The target is a DUF6908 domain-containing protein from Pseudomonadota.

Target sequence: MRKTIYETNYDRLIKLGVITNERAVPNQCRRSQVAGLMDWVVERLPHLDGVSGNDEGIAVSLAHYFEQNGDLCKDPEMVVLIYPSQRMAEAFTFEMSIPPIYQQVFPEPGKFHPQQRKELNSFLRQWLNNLIAQQHSLSE

Starting nanobody, numbered sequentially along the chain: QLQLVESGGGLVQAGGSMRLSCAASRNVEYWVVGWHRQAPGKQRELVAKIIVSITSYADSVKGRFTISRDNTKNTVYLQMNSLKVEDTAVYYCAAQTVSDRDAYWGQGTQVTVSS

The predicted pose of the binder on its target:
């Protein structure tokens, strides 16, 4: 059986502990730290739930931090939509701070940019695979 | 491990054009790849960066420089048009994953713009 990228990204989020083994996404901001690498932070964004037009979509921010002038900055940040009943996840936004970059997949509910959707979900796959290989985890 | 080799620098007259190449030892499609430059007596500064298809530029080069890549050759380019004397610098390629604190750097290529 061949899984879609949306199903495999969901599985990666389980492996990283973004989604708990009980298929929940905790509301608290959570951080994974690996020596020598940038911190990885996961945070629920309830105000963006259902933004794609699918009311089951649970919005979660995934970000790395860097330090600039003593302040912590997110770079990059990606908002991901999680659909627990379908066991799927997909990229919604991509943002970098320096210099500012913003892209989003769904300009309005139920509509999307096909090429941007493809590129951001492929980037998400690569990023999550790297985090797993780097031994990032929110379960510990 | 990643190795980066810059090429394409040299002497060019103001108003001219030049293309720099950064050859990577492996695929860097999902890496942040950037061009930086350092003029004599100045700090190194970011000129342009690319991740996937997303590009960004320093204000001083917008509209004149274009960063691009060819993933089949693991190569990132910097096309420099309308060159000015103040563009004279050693140009460095840098690459890192979004998770890395530090970048891998090439050894640099000299660009000299004469009036």
């Amino acid at each position: 059986m061949r899984k879609t990228i949306y199903e495999t990204n969901y599985d990666r989020l389980i492996k990283l502990g973004v989604i708990t083994n009980e298929r929940a996404v905790p509301n608290q901001c959570r951080r994974s730290q690996v020596a020598g690498l940038m911190d990885w932070v996961v945070e629920r964004l309830p105000h963006l739930d259902g933004v794609s037009g699918n009311d089951e979509g649970i919005a979660v921010s995934l970000a790395h931090y860097f330090e600039q002038n003593g302040d912590l900055c997110k770079d990059p940040e990606m908002v991901v939509l999680i659909y627990p009943s379908q066991r799927m996840a997909e990229a919604f936004t991509f943002e970098m701070s320096i210099p500012p970059i913003y892209q989003q997949v769904f300009p309005e509910p139920g509509k999307f940019h096909p090429q941007q959707r493809k590129e951001l979900n492929s980037f998400l796959r690569q990023w999550l695979n790297n985090l797993i290989a780097q031994q990032h985890s929110l379960s510990e | 491990q990643l190795q980066l080799v810059e090429s394409g620098g040299g002497l060019v007259q103001a108003g001219g054009s030049m293309r720099l190449s950064c050859a990577a030892s492996r695929n860097v499609e999902y890496w942040v790849v950037g061009w930086h430059r350092q003029a004599p007596g100045k700090q190194r500064e970011l000129v342009a960066k690319i991740i996937v298809s997303i590009t960004s530029y320093a204000d001083s080069v917008k509209g004149r420089f274009t960063i691009s890549r060819d993933n089949t050759k693991n190569t990132v380019y910097l096309q420099m048009n309308s060159l000015k004397v103040e563009d004279t610098a050693v140009y460095y390629c840098a690459a890192q994953t979004v998770s890395d604190r530090d970048a891998y750097w090439g050894q640099g290529t000299q660009v000299t713009v004469s009036s």

All structures and binding effects here are computed predictions, not experimental measurements.

Q: Binder Y30 in CDR1 rests against the target's helical S122, F123 and Q126, while S53 in CDR2 hydrogen-bonds to target E119. Could you say whether Y30W with S53H is predicted to favour binding?

A: No, the pair is predicted to be unfavourable and is dropped. The candidate has no reliable pose, so contacts cannot explain the loss, and neither mutation can be blamed alone.

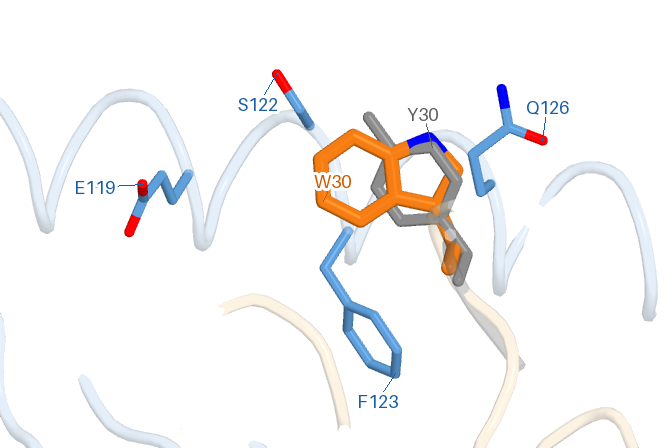
Y30W, with the old side chain gray, the new one orange, and target E119, S122, F123 and Q126 blue. These views use one predicted model apiece and draw its polar contacts as dashes; the description keeps to bonds found in a majority of the models.

Q: Binder S99 in CDR3 hydrogen-bonds to target H64 and Q134, and backbone to backbone with M38. Would S99I be expected to mature affinity?

A: No, it erodes predicted affinity, so S99 stays. The new pose is uncertain, but isoleucine lacks the hydroxyl that probably suits these polar partners.

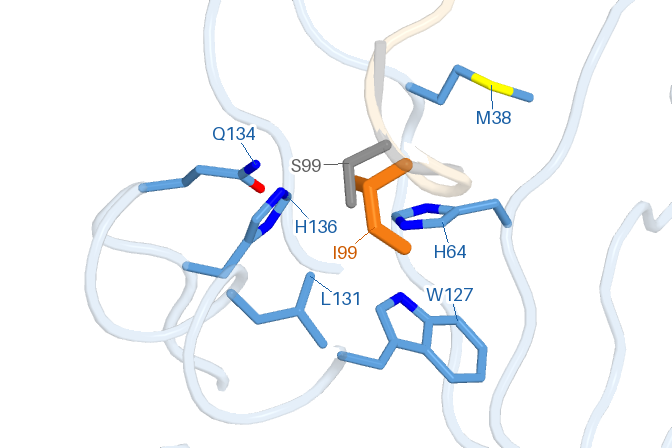
S99I laid onto the earlier design's pose, with target M38, H64 and Q134.

Q: Binder S56 in CDR2 lies against target I101. Is predicted binding lower or higher after S56G?

A: Much higher in the prediction, making this the best design so far. Glycine only grazes target P99 and I101. Removing the side chain may relieve crowding beside these nonpolar residues or let the backbone settle more comfortably.

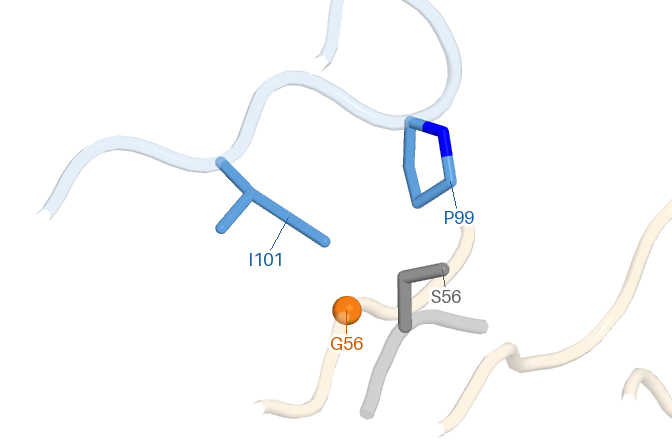
S56G beside target P99 and I101.

Q: Binder G56 now skims target P99 and I101. Is G56I a favourable change for modelled binding?

A: No, it is modelled as strongly unfavourable, and glycine is kept. No dependable pose emerges. Although isoleucine matches its neighbours' hydrophobic character, there may be no room for its branched side chain.

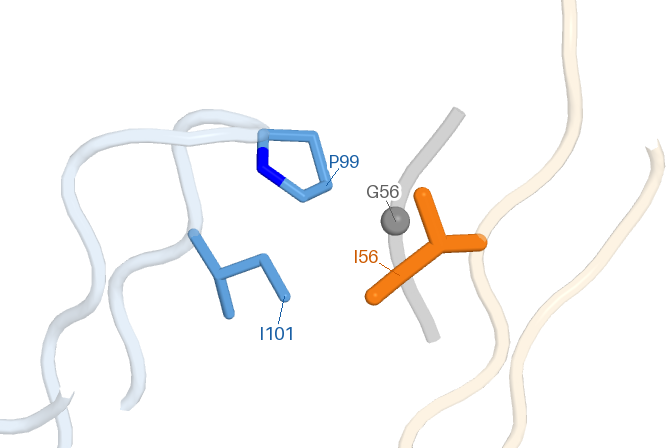
G56I with target P99 and I101.

Q: The ring of binder Y30 meets target S122, F123 and Q126. Would Y30T count as affinity-maturing in the prediction?

A: No, predicted affinity falls sharply, so Y30 remains. Threonine keeps only target Q126, and binder V52 loses its contact with target F123. The short side chain probably cannot span the helical surface that tyrosine covers.

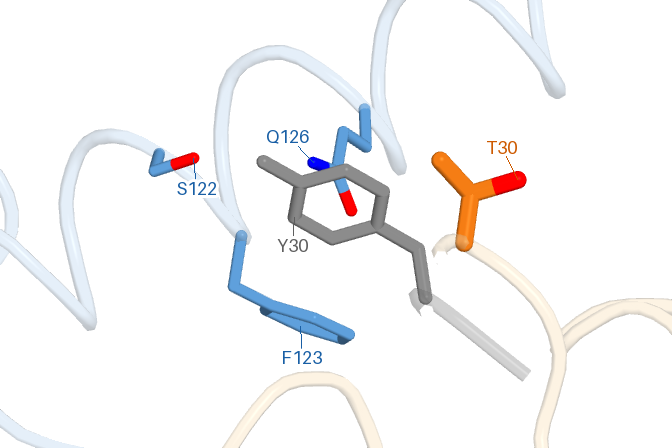
Y30T with target S122, F123 and Q126.

Q: Binder V98 in CDR3 nestles among target H64, P76, F123 and W127. Is computed binding lower or higher after V98K?

A: Computed binding is far lower, and valine stays. The candidate cannot be placed with confidence, but a long, charged lysine is likely a poor match for this largely nonpolar pocket of rings.

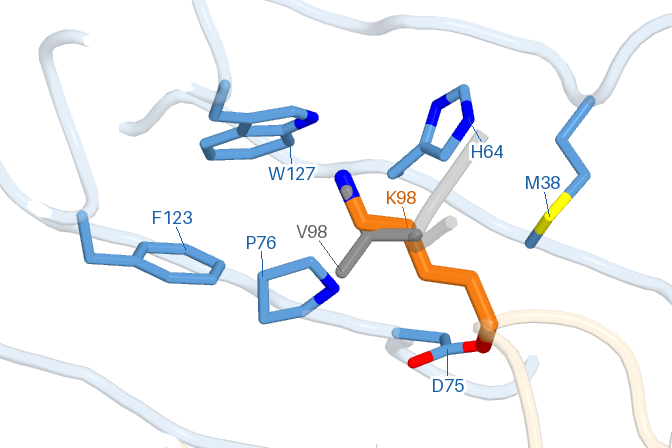
V98K among target H64, P76, F123 and W127.

Q: Binder V98 occupies that pocket, while R101, also in CDR3, contacts target loop residues G36, L37 and M38 and hydrogen-bonds to the L37 backbone. Could you say whether V98T with R101Y is favourable?

A: No, the prediction is unfavourable, and neither is kept. Binder Y101 preserves the loop contacts, whereas T98 retains only target F123. A polar hydroxyl in the pocket may be the cost, though the paired mutations leave this unproven.

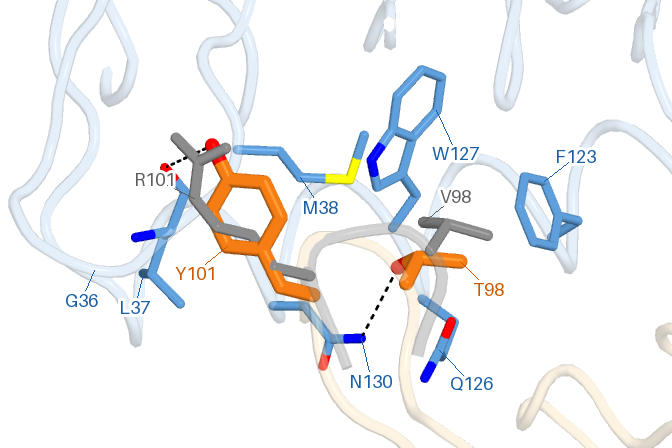
V98T and R101Y with target G36, L37, M38, F123 and W127.

Q: Binder Q96 in CDR3 has no consistent contact with the target. Would Q96K be considered affinity-maturing?

A: Yes, it improves predicted affinity and joins S56G in the best design so far. Lysine lightly brushes target M38 and D75. Its positive charge plausibly attracts the acidic D75, an interaction that needs little direct packing.

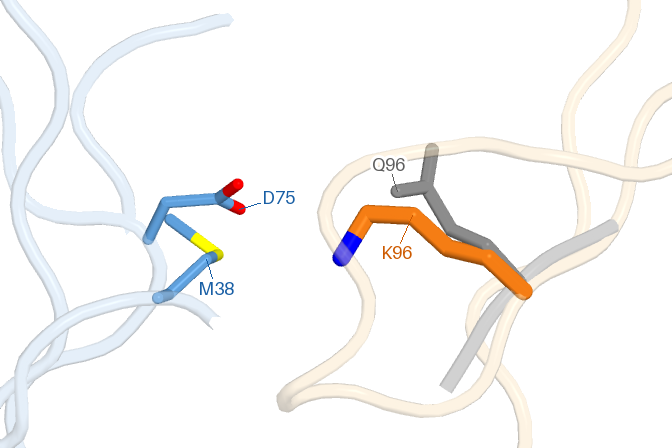
Q96K with target M38 and D75.

Q: Binder I51 in CDR2 presses against target F94 and F123. Is predicted binding lower or higher after I51T?

A: Predicted binding is much lower, so I51 is retained. Threonine still meets target F123 but loses F94, and binder Y30 also loses target F123. Isoleucine appears to support a hydrophobic cluster that a smaller, more polar residue cannot hold together.

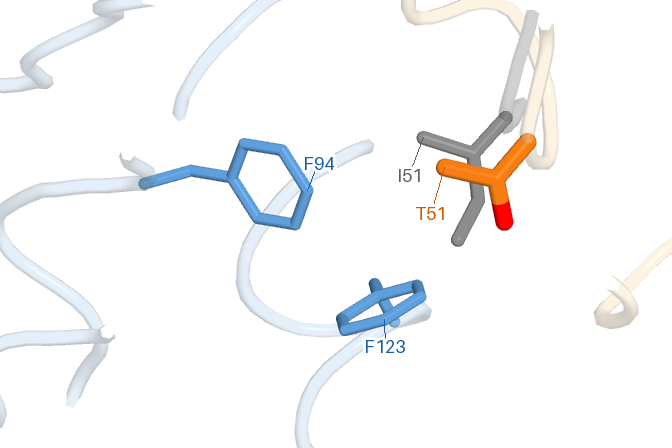
I51T with target F94 and F123.

Q: Binder R101 runs along target G36, L37 and M38, hydrogen-bonding to the L37 backbone. Is R101I expected to be favourable for binding?

A: It is predicted to be neutral, neither helpful nor harmful, and arginine stays. Isoleucine touches the same loop residues without the hydrogen bond, suggesting that neither this bond nor the positive charge is essential.

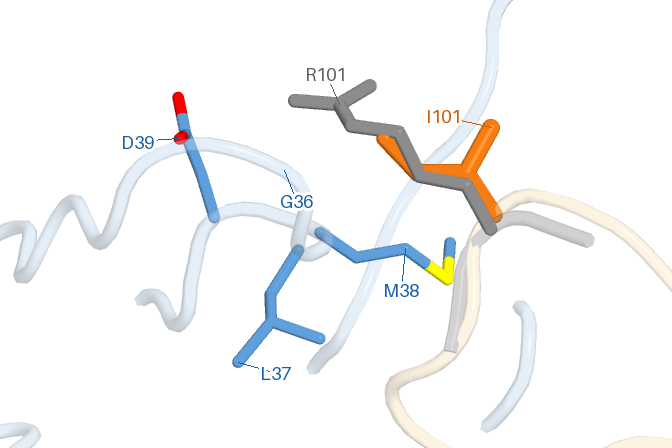
Binder R101I with target G36, L37, M38 and D39.

Q: Binder I54 in CDR2 sits on the target's strand residues F94, I101 and Q103. Would I54T mature the modelled affinity?

A: No, modelled affinity declines, and the mutation is discarded. Threonine keeps target I101 and Q103 and gains a hydrogen bond to Q103, but loses F94. The new bond apparently does not repay the lost hydrophobic contact.

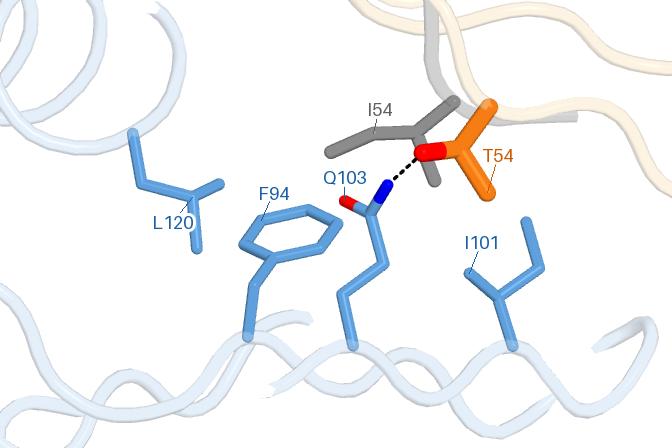
I54T with target F94, I101 and Q103.

Q: Binder G56 makes only light contact with target P99 and I101. With binder K96 now present, is binding lower or higher after the reversion G56S?

A: Lower, by prediction, so glycine stays. Serine makes fuller contact with target P99 and I101, but binder framework residue L46 loses target I98. Even a small side chain may hold this target loop away from the framework.

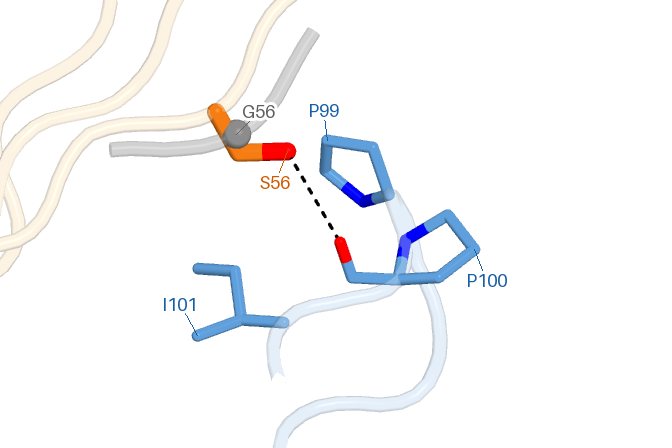
G56S with target P99, P100 and I101.

Q: Binder G56 still just reaches target P99 and I101. Could you say whether G56R favours binding?

A: No, it is predicted to be very unfavourable and is set aside. Arginine leans on target P99 and I101 and hydrogen-bonds to the P100 backbone, yet binder L46 again loses target I98. The added local contacts seem to come at the expense of the wider fit.

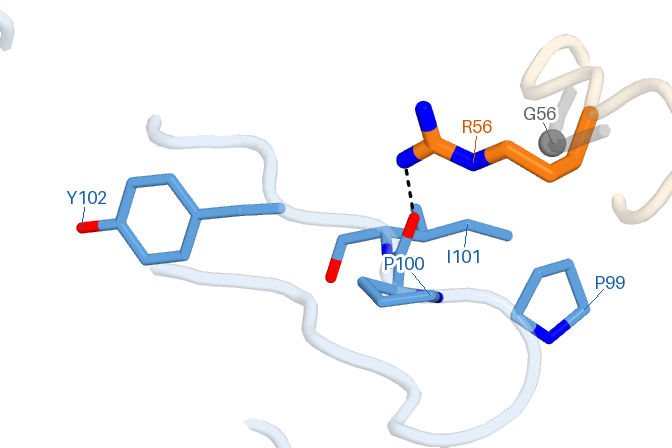
G56R with target P99, P100, I101 and Y102.

Q: Binder R101 covers target G36, L37 and M38 and bonds to the L37 backbone. Would R101T be an affinity-maturing mutation?

A: No, predicted affinity stays about flat, and R101 is kept. Threonine holds target L37 and M38 while giving up G36 and the hydrogen bond. This position appears to tolerate quite different side chains.

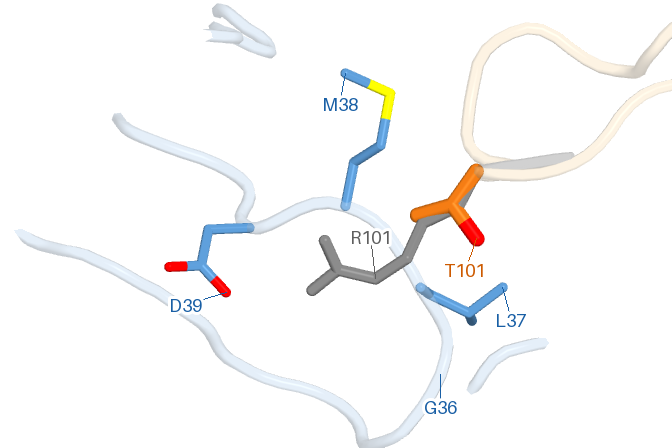
Binder R101T with target G36, L37, M38 and D39.

Q: Binder I54 contacts target F94, I101 and Q103, while D100 in CDR3 grazes target L37 and M38. Is binding lower or higher after I54L with D100E?

A: Predicted binding is far higher, and both enter the best design so far. Each new residue keeps the same partners, with binder E100 still touching only lightly, so the contacts do not explain the gain. Leucine's different branching or glutamate's longer reach may help, but neither can be credited separately.

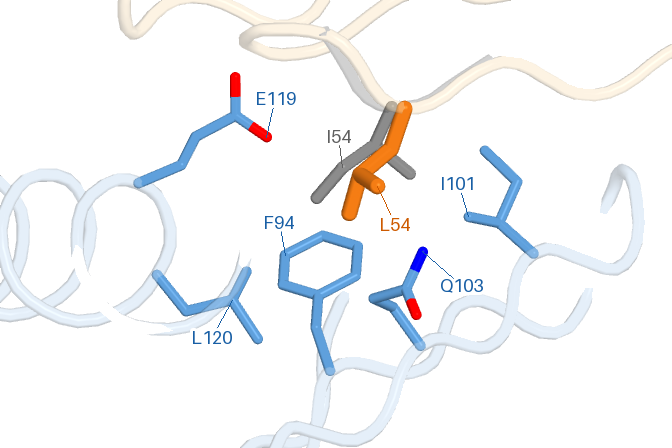
I54L with target F94, I101 and Q103.

Q: Binder L54 now rests on target F94, I101 and Q103. Is L54Y a favourable change for computed binding?

A: No, it is computed to be unfavourable, so leucine remains. Tyrosine keeps those partners, adds target L120 and hydrogen-bonds to target E119. These extra contacts do not account for the loss, though the rigid ring may be too bulky to sit comfortably.

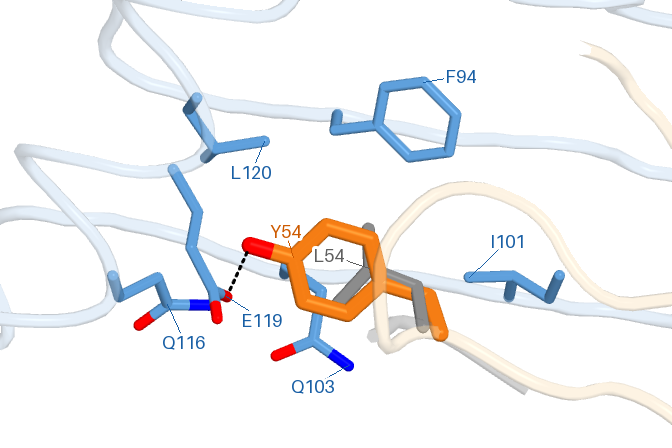
L54Y with target F94, I101, Q103, E119 and L120.

The best design overall carries I54L, S56G, Q96K and D100E, and is predicted to bind far better than the starting nanobody. In its confidently modelled interface, binder K96 forms a salt bridge with target D75.

Final sequence: QLQLVESGGGLVQAGGSMRLSCAASRNVEYWVVGWHRQAPGKQRELVAKIIVSLTGYADSVKGRFTISRDNTKNTVYLQMNSLKVEDTAVYYCAAKTVSERDAYWGQGTQVTVSS

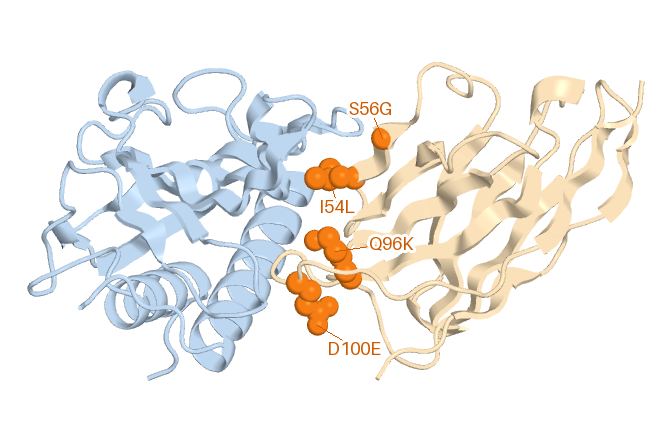
The final complex, with the target pale blue, the binder pale orange and side chains that differ from the start as orange spheres.

For this target, the predictions favour closely fitted hydrophobic contacts around its F94, F123 and W127. On the binder, that means tyrosine at 30 against the helix, isoleucine at 51 touching both phenylalanines, a medium-sized aliphatic residue at 54 and valine in the pocket at 98. Leucine at 54 is favoured in combination with glutamate at 100.

Around this core, the predictions favour binder glycine at 56 beside target P99 and I101, lysine at 96 facing target D75, and serine at 99 bonding to target H64. Binder position 101 is permissive, accepting isoleucine or threonine about as well as arginine.

The predictions argue against adding a side chain at binder position 56, shrinking 30, 51 or 54 to threonine, or placing tyrosine at 54, lysine at 98 or isoleucine at 99. An extra hydrogen bond is not expected to help when it costs hydrophobic packing or disturbs the surrounding fit.